# Nanobody edits against a Geodermatophilus africanus GDSL-like lipase

The target is a GDSL-like Lipase/Acylhydrolase family protein from Geodermatophilus africanus.

Target sequence: MDAALTGVAERLTTILGALVDAAVRDTEVVVTTYYNPIGSCVLGQRNPAAPRIADVGLEGGSIPGVLTLTAGLNDVIREVAAGTGAQVAELYGELGPGQYIGGEDCLHPNAAGHVRIAELLYATLAH

Starting nanobody, numbered sequentially: QVQLVESGGGVVQTGDSLMLSCTVSGHTSSVAATGWFRQTPRKQREFVAAIFSLGGGTIYGNSVKGRFTVSRDNAKNMVYLRMNSLKPEDTAVYFCAVVLEVTGHLRIPENYDYWGQGTQVTVSS

Predicted structure:
């Protein structure tokens, strides 16, 4: 596992552990997985491999001759959340092309995307 | 199949340090986390510490936080518990345990799949 993911795992464990330990009755600690916006922005348009490389970074996997990663960022989020007692709201794979700002913005959802995220968070808390 | 053997227990004085080892054998690549628990007679097992295989994050029980450190040597398939500033109330049988998939809180002993036999730690006044 690379140094960046090791650092995320350590820091996320500390943060979620502290939040869950401090939580009072009826308080839920929720963390989200990351969505992949790259296919909807100029980076994915200019480089057709970019969305797939991003998916490997998030979910692990292999692109033959290019990249292999046994665990991605979202795998770290899921495992650390479970072990520390936090809940996971799955955003990965739950937003579509019309739900990102796009263009020069390779990161942020648009208004419809934020509505979708709110729905996913609510569903996690409602069970 | 995973087997666990604790070692390093013994009798020490208040204020001493001690390091316990957990040797993990068998299908060690499938271990997702390792935990340490302790038990005194007539009491439930108390969570001491745990370490994730992915990323090495650690969590600690409230009574040992700041005094104990859990660590892992992947090359030797060993997990350690360094216990500093030992007190008589740390006297217990210490168990290591592993989970193959982290699907629940690591403080909960029922979430662990395989357990060692335990090693006695006695802290005298």
């Amino acid at each position: 596992m690379d140094a960046a993911l090791t650092g995320v795992a350590e820091r996320l464990t500390t943060i979620l552990g502290a939040l869950v330990d401090a939580a009072v009755r009826d308080t839920e600690v929720v963390v989200t997985t990351y969505y992949n916006p790259i296919g909807s922005c100029v980076l994915g348009q200019r480089n057709p491999a970019a969305p797939r490389i991003a998916d490997v970074g998030l979910e692990g996997g292999s692109i033959p001759g290019v990249l292999t990663l046994t665990a991605g960022l979202n795998d770290v989020i899921r495992e650390v959340a479970a072990g520390t007692g936090a809940q996971v709201a799955e955003l990965y794979g739950e937003l579509g092309p019309g739900q990102y700002i796009g263009g020069e913005d390779c990161l942020h959802p648009n208004a419809a995307g934020h509505v979708r995220i709110a729905e996913l968070l609510y569903a996690t808390l409602a069970h | 199949q995973v087997q666990l053997v604790e070692s390093g227990g013994g009798v020490v004085q208040t204020g001493d340090s001690l390091m316990l080892s957990c040797t993990v054998s068998g299908h060690t690549s499938s271990v997702a986390a390792t935990g340490w628990f302790r038990q005194t007679p007539r009491k439930q097992r108390e969570f001491v510490a745990a370490i994730f295989s992915l990323g090495g994050g650690t969590i600690y029980g409230n009574s040992v936080k700041g005094r104990f450190t859990v660590s892992r040597d992947n090359a030797k398939n060993m997990v350690y518990l360094r216990m500093n500033s030992l007190k008589p109330e740390d006297t217990a049988v210490y168990f290591c345990a592993v989970v193959l998939e982290v699907t629940g809180h690591l403080r909960i002993p029922e979430n662990y799949d395989y357990w060692g036999q335990g090693t006695q730690v006695t802290v005298s006044s």

All structures and binding effects described here are inferred by computation, not measured.

## Round 1: Phe52Gly

The starting design is the first template. Its CDR2 residue Phe52, changed here to glycine, rests against target Thr13, Glu79, Val80 and Gly83. The edit is predicted to destabilize the complex severely. No reliable binding pose remains, probably because the ring fills a surface between two target helices that glycine leaves bare.

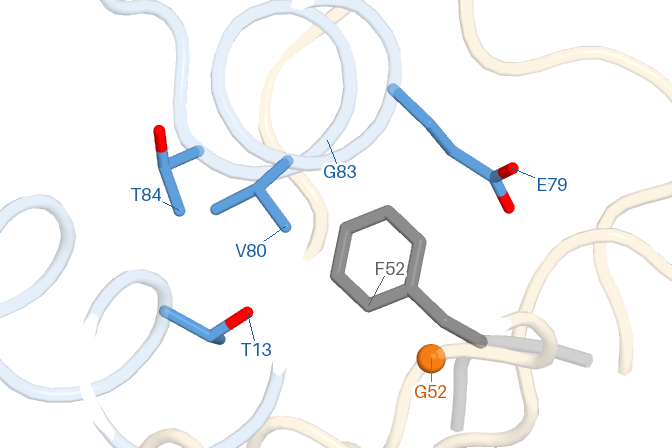
Phe52Gly, with the old side chain in gray, the new residue in orange, and target Thr13, Glu79, Val80, Gly83 and Thr84 in blue. Only one of the repeated predictions is pictured each time, with dashes for its possible hydrogen bonds; the description keeps to bonds found in a majority of the models.

## Round 2: Ile59Asn

Asparagine replaces Ile59, a CDR2 residue that grazes target Thr13, Gly83 and Thr84. The variant ranks far lower and cannot be placed on the target with confidence. Such light contacts hardly explain the loss, although isoleucine may also support neighboring binder side chains.

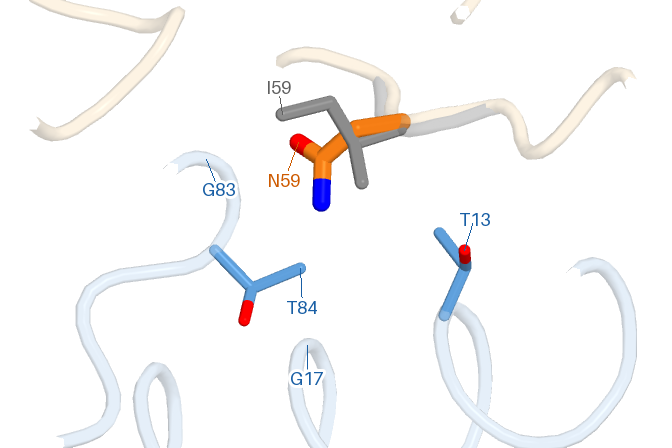
Ile59Asn, overlaid on the template's pose, with target Thr13, Gly17, Gly83 and Thr84.

## Round 3: Gly55Ser

Gly55 in CDR2 lightly contacts target Met1, Thr6, Ala9 and Glu10. With serine here, predicted affinity is much lower. The binding pose becomes uncertain, suggesting that the loop either lies too close to the helix for a side chain or needs a backbone conformation that favors glycine.

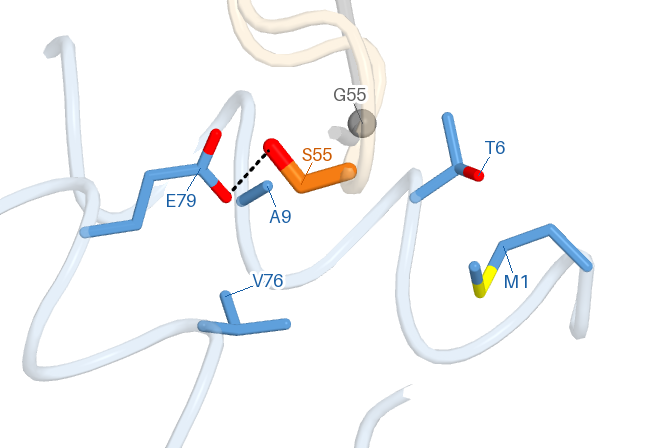
Gly55Ser beside target Met1, Thr6, Ala9, Val76 and Glu79.

## Round 4: Phe52Tyr

This edit adds a hydroxyl to the binder ring that lies against target Thr13, Glu79, Val80 and Gly83. It is predicted to be very harmful, and no dependable pose emerges. The site may lack room for the hydroxyl, or may bury it without a hydrogen-bond partner.

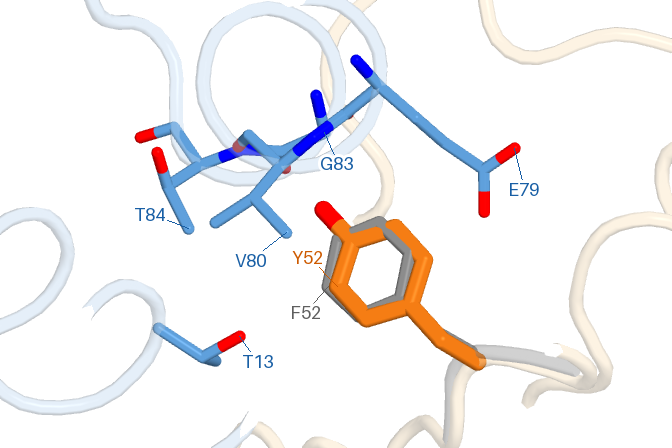
Phe52Tyr, overlaid on the template's pose, with target Thr13, Glu79, Val80, Gly83 and Thr84.

## Round 5: Val102Ile

Val102 in CDR3, which sits against target Glu79 and Ala82, is lengthened to isoleucine. The variant ranks higher and becomes the template. Ile102 touches the same two residues, so its extra carbon plausibly fits more snugly over the alanine methyl and the aliphatic part of the glutamate.

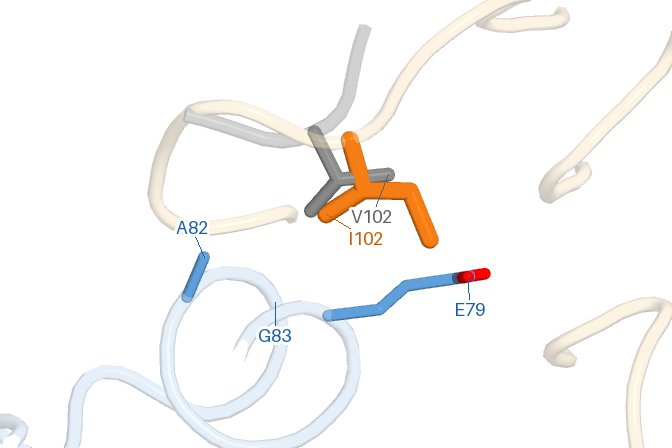
Val102Ile beside target Glu79, Ala82 and Gly83.

## Round 6: Gly55Asn

In the new template, Gly55 skims target Thr6, Ala9 and Glu10. Substituting asparagine is predicted to destabilize the complex greatly, and the model settles on no trustworthy pose. Asparagine can often adopt backbone angles typical of glycine, so this result hints at crowding, without excluding loop strain.

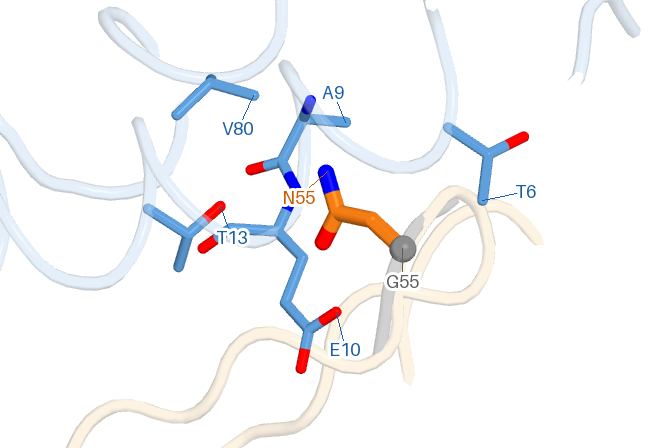
Gly55Asn, overlaid on the template's pose, with target Thr6, Ala9, Glu10, Thr13 and Val80.

## Round 7: Ile59Thr

Threonine takes the place of Ile59, which makes marginal contact with target Thr13, Gly17, Gly83 and Thr84. The variant is far inferior by the score and lacks a credible pose. Threonine retains isoleucine's β-branching, so branching alone appears insufficient. As with asparagine, the loss of nonpolar bulk may be responsible.

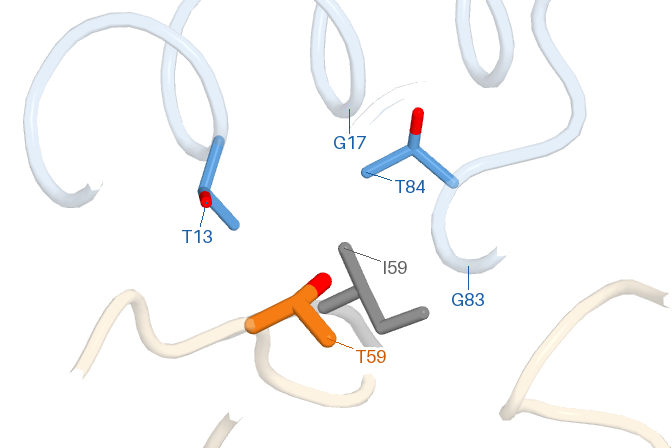
Ile59Thr beside target Thr13, Gly17, Gly83 and Thr84.

## Round 8: Leu54Phe

Leu54 in CDR2 lies against target Met1, Ala9 and Val76 and is changed to phenylalanine. Predicted affinity is higher, and the edit joins Val102Ile in the template. Phe54 keeps Ala9 and Val76 as partners and exchanges Met1 for Leu5 and Thr6. The broader ring probably covers more of this largely nonpolar patch spanning two helices.

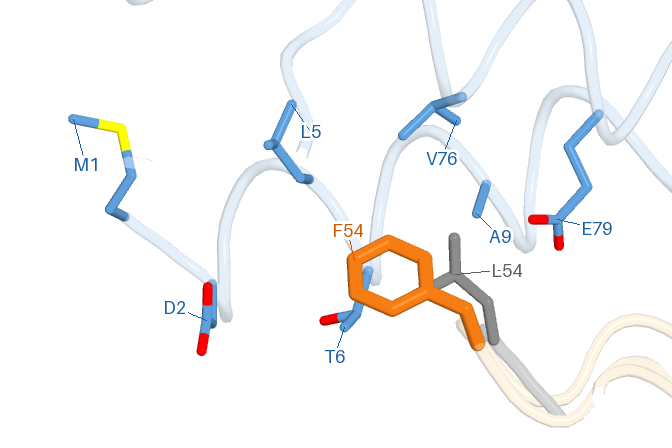
Leu54Phe beside target Met1, Asp2, Leu5, Thr6, Ala9, Val76 and Glu79.

## Round 9: Gly55Met

Methionine offers a flexible, nonpolar side chain where the binder's Gly55 brushes target Thr6, Ala9 and Glu10. The variant ranks far lower, with an uncertain pose. Since serine and asparagine fare similarly, the problem is probably the presence of a side chain, whatever its polarity.

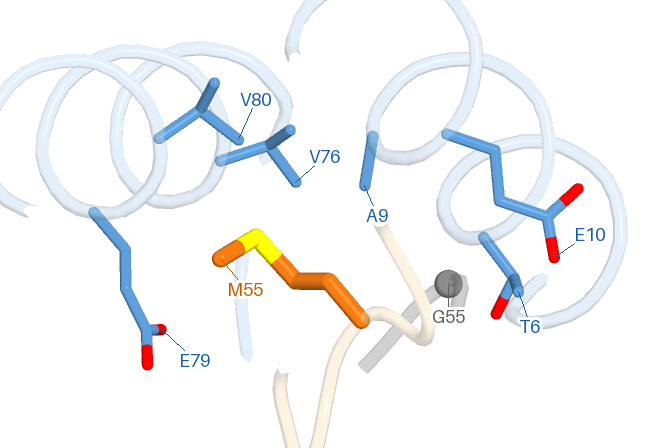
Gly55Met beside target Thr6, Ala9, Glu10, Val76, Glu79 and Val80.

## Round 10: Arg107Ile

Arg107 in CDR3 forms a salt bridge with target Asp21. Replacing it with isoleucine is predicted to be harmless but brings no clear gain, so the template keeps arginine. Ile107 has no persistent target contact, and the hydrogen bond from binder His105 to the backbone of target Gly83 also disappears. The salt bridge may contribute little here because water competes for both charges.

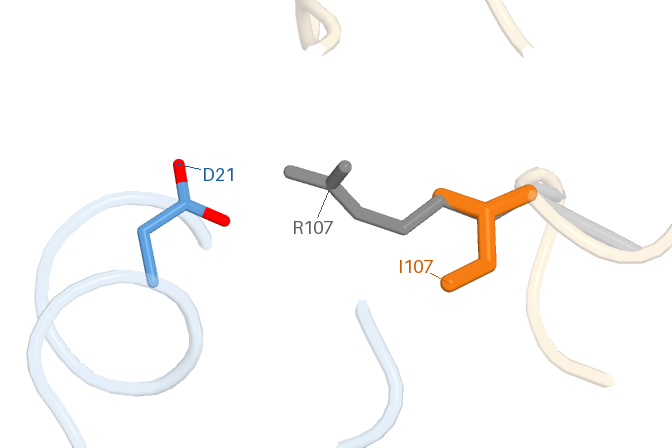
Arg107Ile beside target Asp21.

## Round 11: Ile102Gly

This edit removes the CDR3 side chain that covers target Glu79 and Ala82. Predicted affinity is far lower, and the nanobody has no well-defined placement. Together with the gain from valine to isoleucine, this suggests that nonpolar bulk matters here, although glycine may also loosen the loop.

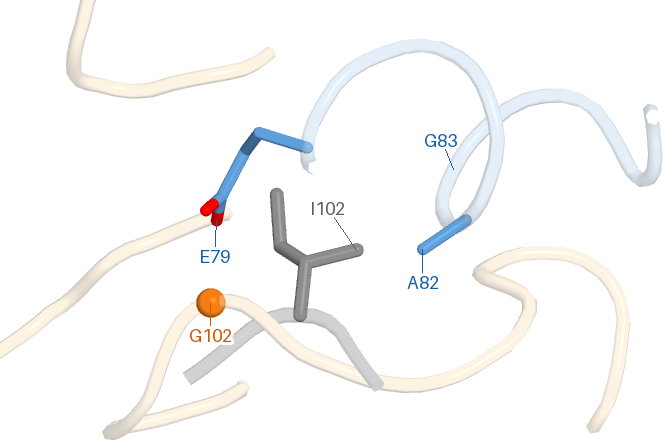
Ile102Gly beside target Glu79, Ala82 and Gly83.

## Round 12: His105Asn

His105 in CDR3 makes a backbone-to-backbone hydrogen bond with target Ala82, another hydrogen bond to the Gly83 backbone, and packing contacts with Thr84 and Gly85. The change to asparagine is predicted to be helpful and is carried into the template.

Asn105 retains the Ala82 bond and the Gly85 contact but gives up the other two. Meanwhile, binder Arg107 gains hydrogen bonds to the backbones of target Gly17 and Thr84. The smaller residue may let CDR3 settle differently around the end of the helix, so the benefit could be indirect.

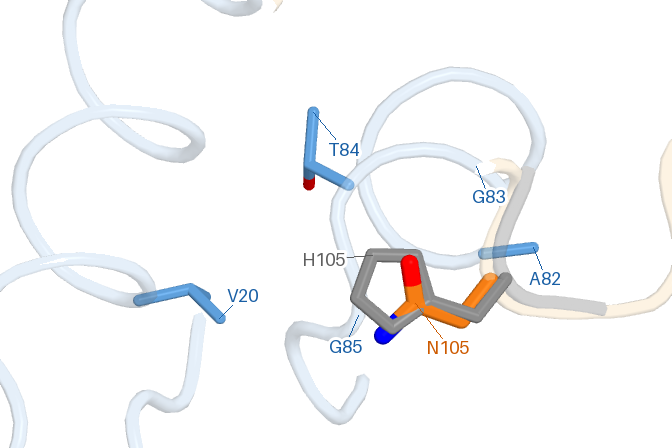
His105Asn beside target Val20, Ala82, Gly83, Thr84 and Gly85.

## Round 13: Gly104Arg

Arginine replaces Gly104, a CDR3 residue in glancing contact with target Ala82 and Gly83. The edit is predicted to be strongly harmful. Arg104 makes the same faint contacts, so these do not explain the result. An unpaired positive charge at this position is one possible cause.

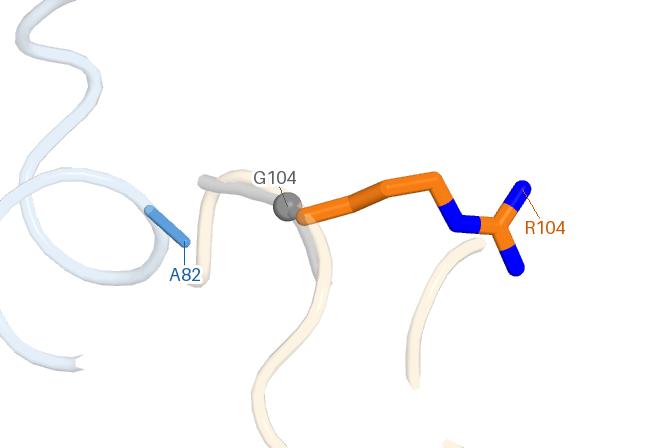
Gly104Arg beside target Ala82.

## Round 14: Phe52Ser

Binder Phe52, now nestled against target Thr13, Val80, Gly83 and Thr84, is changed to serine. The variant is inferior by the score. Ser52 holds no lasting contact with the target, consistent with a need for a nonpolar ring here. The drop is milder than with glycine or tyrosine, but those edits use an earlier template, which limits the comparison.

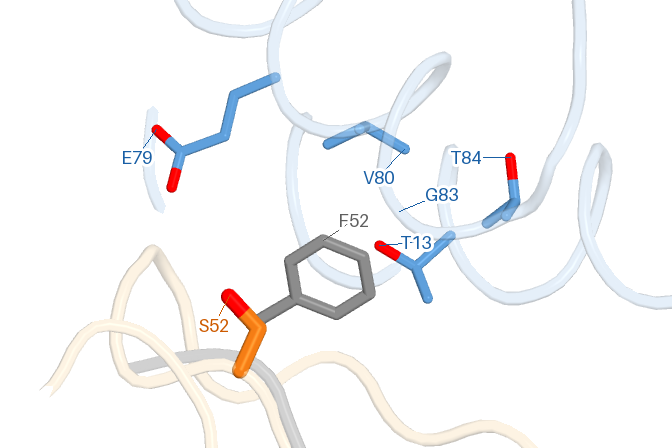
Phe52Ser beside target Thr13, Glu79, Val80, Gly83 and Thr84.

## Round 15: Gly104Met

Methionine is placed at binder Gly104, which only just reaches target Ala82 and Gly83. Predicted affinity is essentially unchanged, and the template stays as it is. Met104 adds nothing to these slight contacts. A long side chain evidently can fit, so arginine's penalty more likely reflects its charged group than its length.

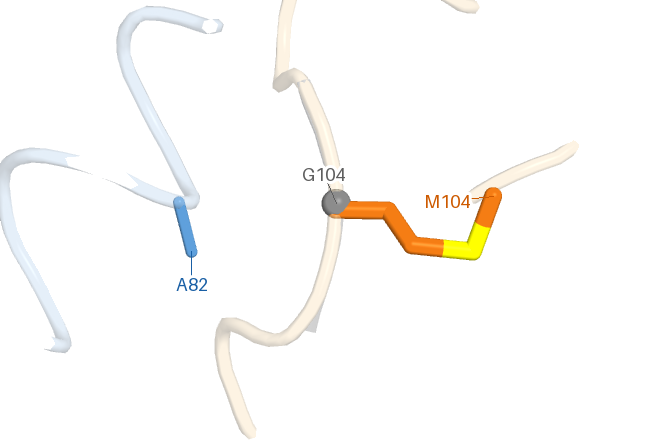
Gly104Met beside target Ala82.

## The resulting design

The best design overall carries Leu54Phe/Val102Ile/His105Asn. It ranks far higher than the starting nanobody, and its interface is predicted with confidence.

Final sequence: QVQLVESGGGVVQTGDSLMLSCTVSGHTSSVAATGWFRQTPRKQREFVAAIFSFGGGTIYGNSVKGRFTVSRDNAKNMVYLRMNSLKPEDTAVYFCAVVLEITGNLRIPENYDYWGQGTQVTVSS

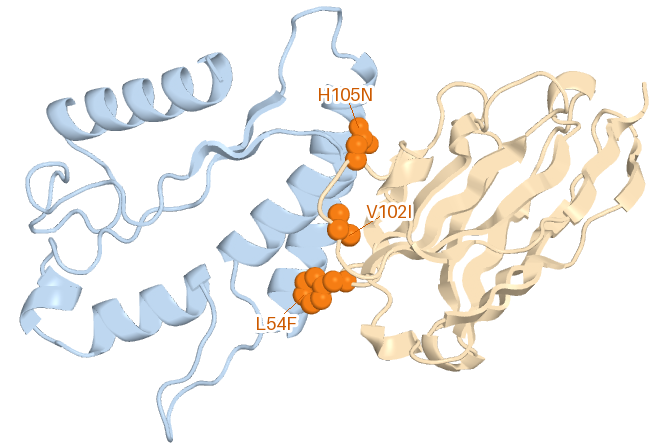
The final complex, with the target in pale blue, the nanobody in pale orange, and side chains that differ from the start as orange spheres.

## What the predictions favor against this target

The predictions favor close nonpolar packing on the target's helices. Binder Phe52 covers target Thr13, Val80, Gly83 and Thr84, and none of its tested replacements is tolerated. Phenylalanine is preferred to leucine at binder position 54, over target Leu5, Thr6, Ala9 and Val76. Isoleucine is the best residue tried at position 102, over target Glu79 and Ala82.

CDR3 also grips the end of a helix through backbone hydrogen bonds, from Asn105 to target Ala82 and from the unedited Leu106 to target Gly83. Asparagine is favored over histidine at position 105. Binder Arg107 and framework Lys65 both form salt bridges with target Asp21, and Arg107 also reaches target Gly17, Val20 and Thr84. Their importance is uncertain, since Lys65 is untested and Arg107 appears dispensable before it gains those extra contacts.

Light contact does not make a binder position free to change. The predictions argue against side chains at Gly55, smaller polar residues at Ile59 and arginine at Gly104, where methionine is merely neutral. They also disfavor shrinking Phe52, adding a hydroxyl to its ring, or removing the side chain of Ile102.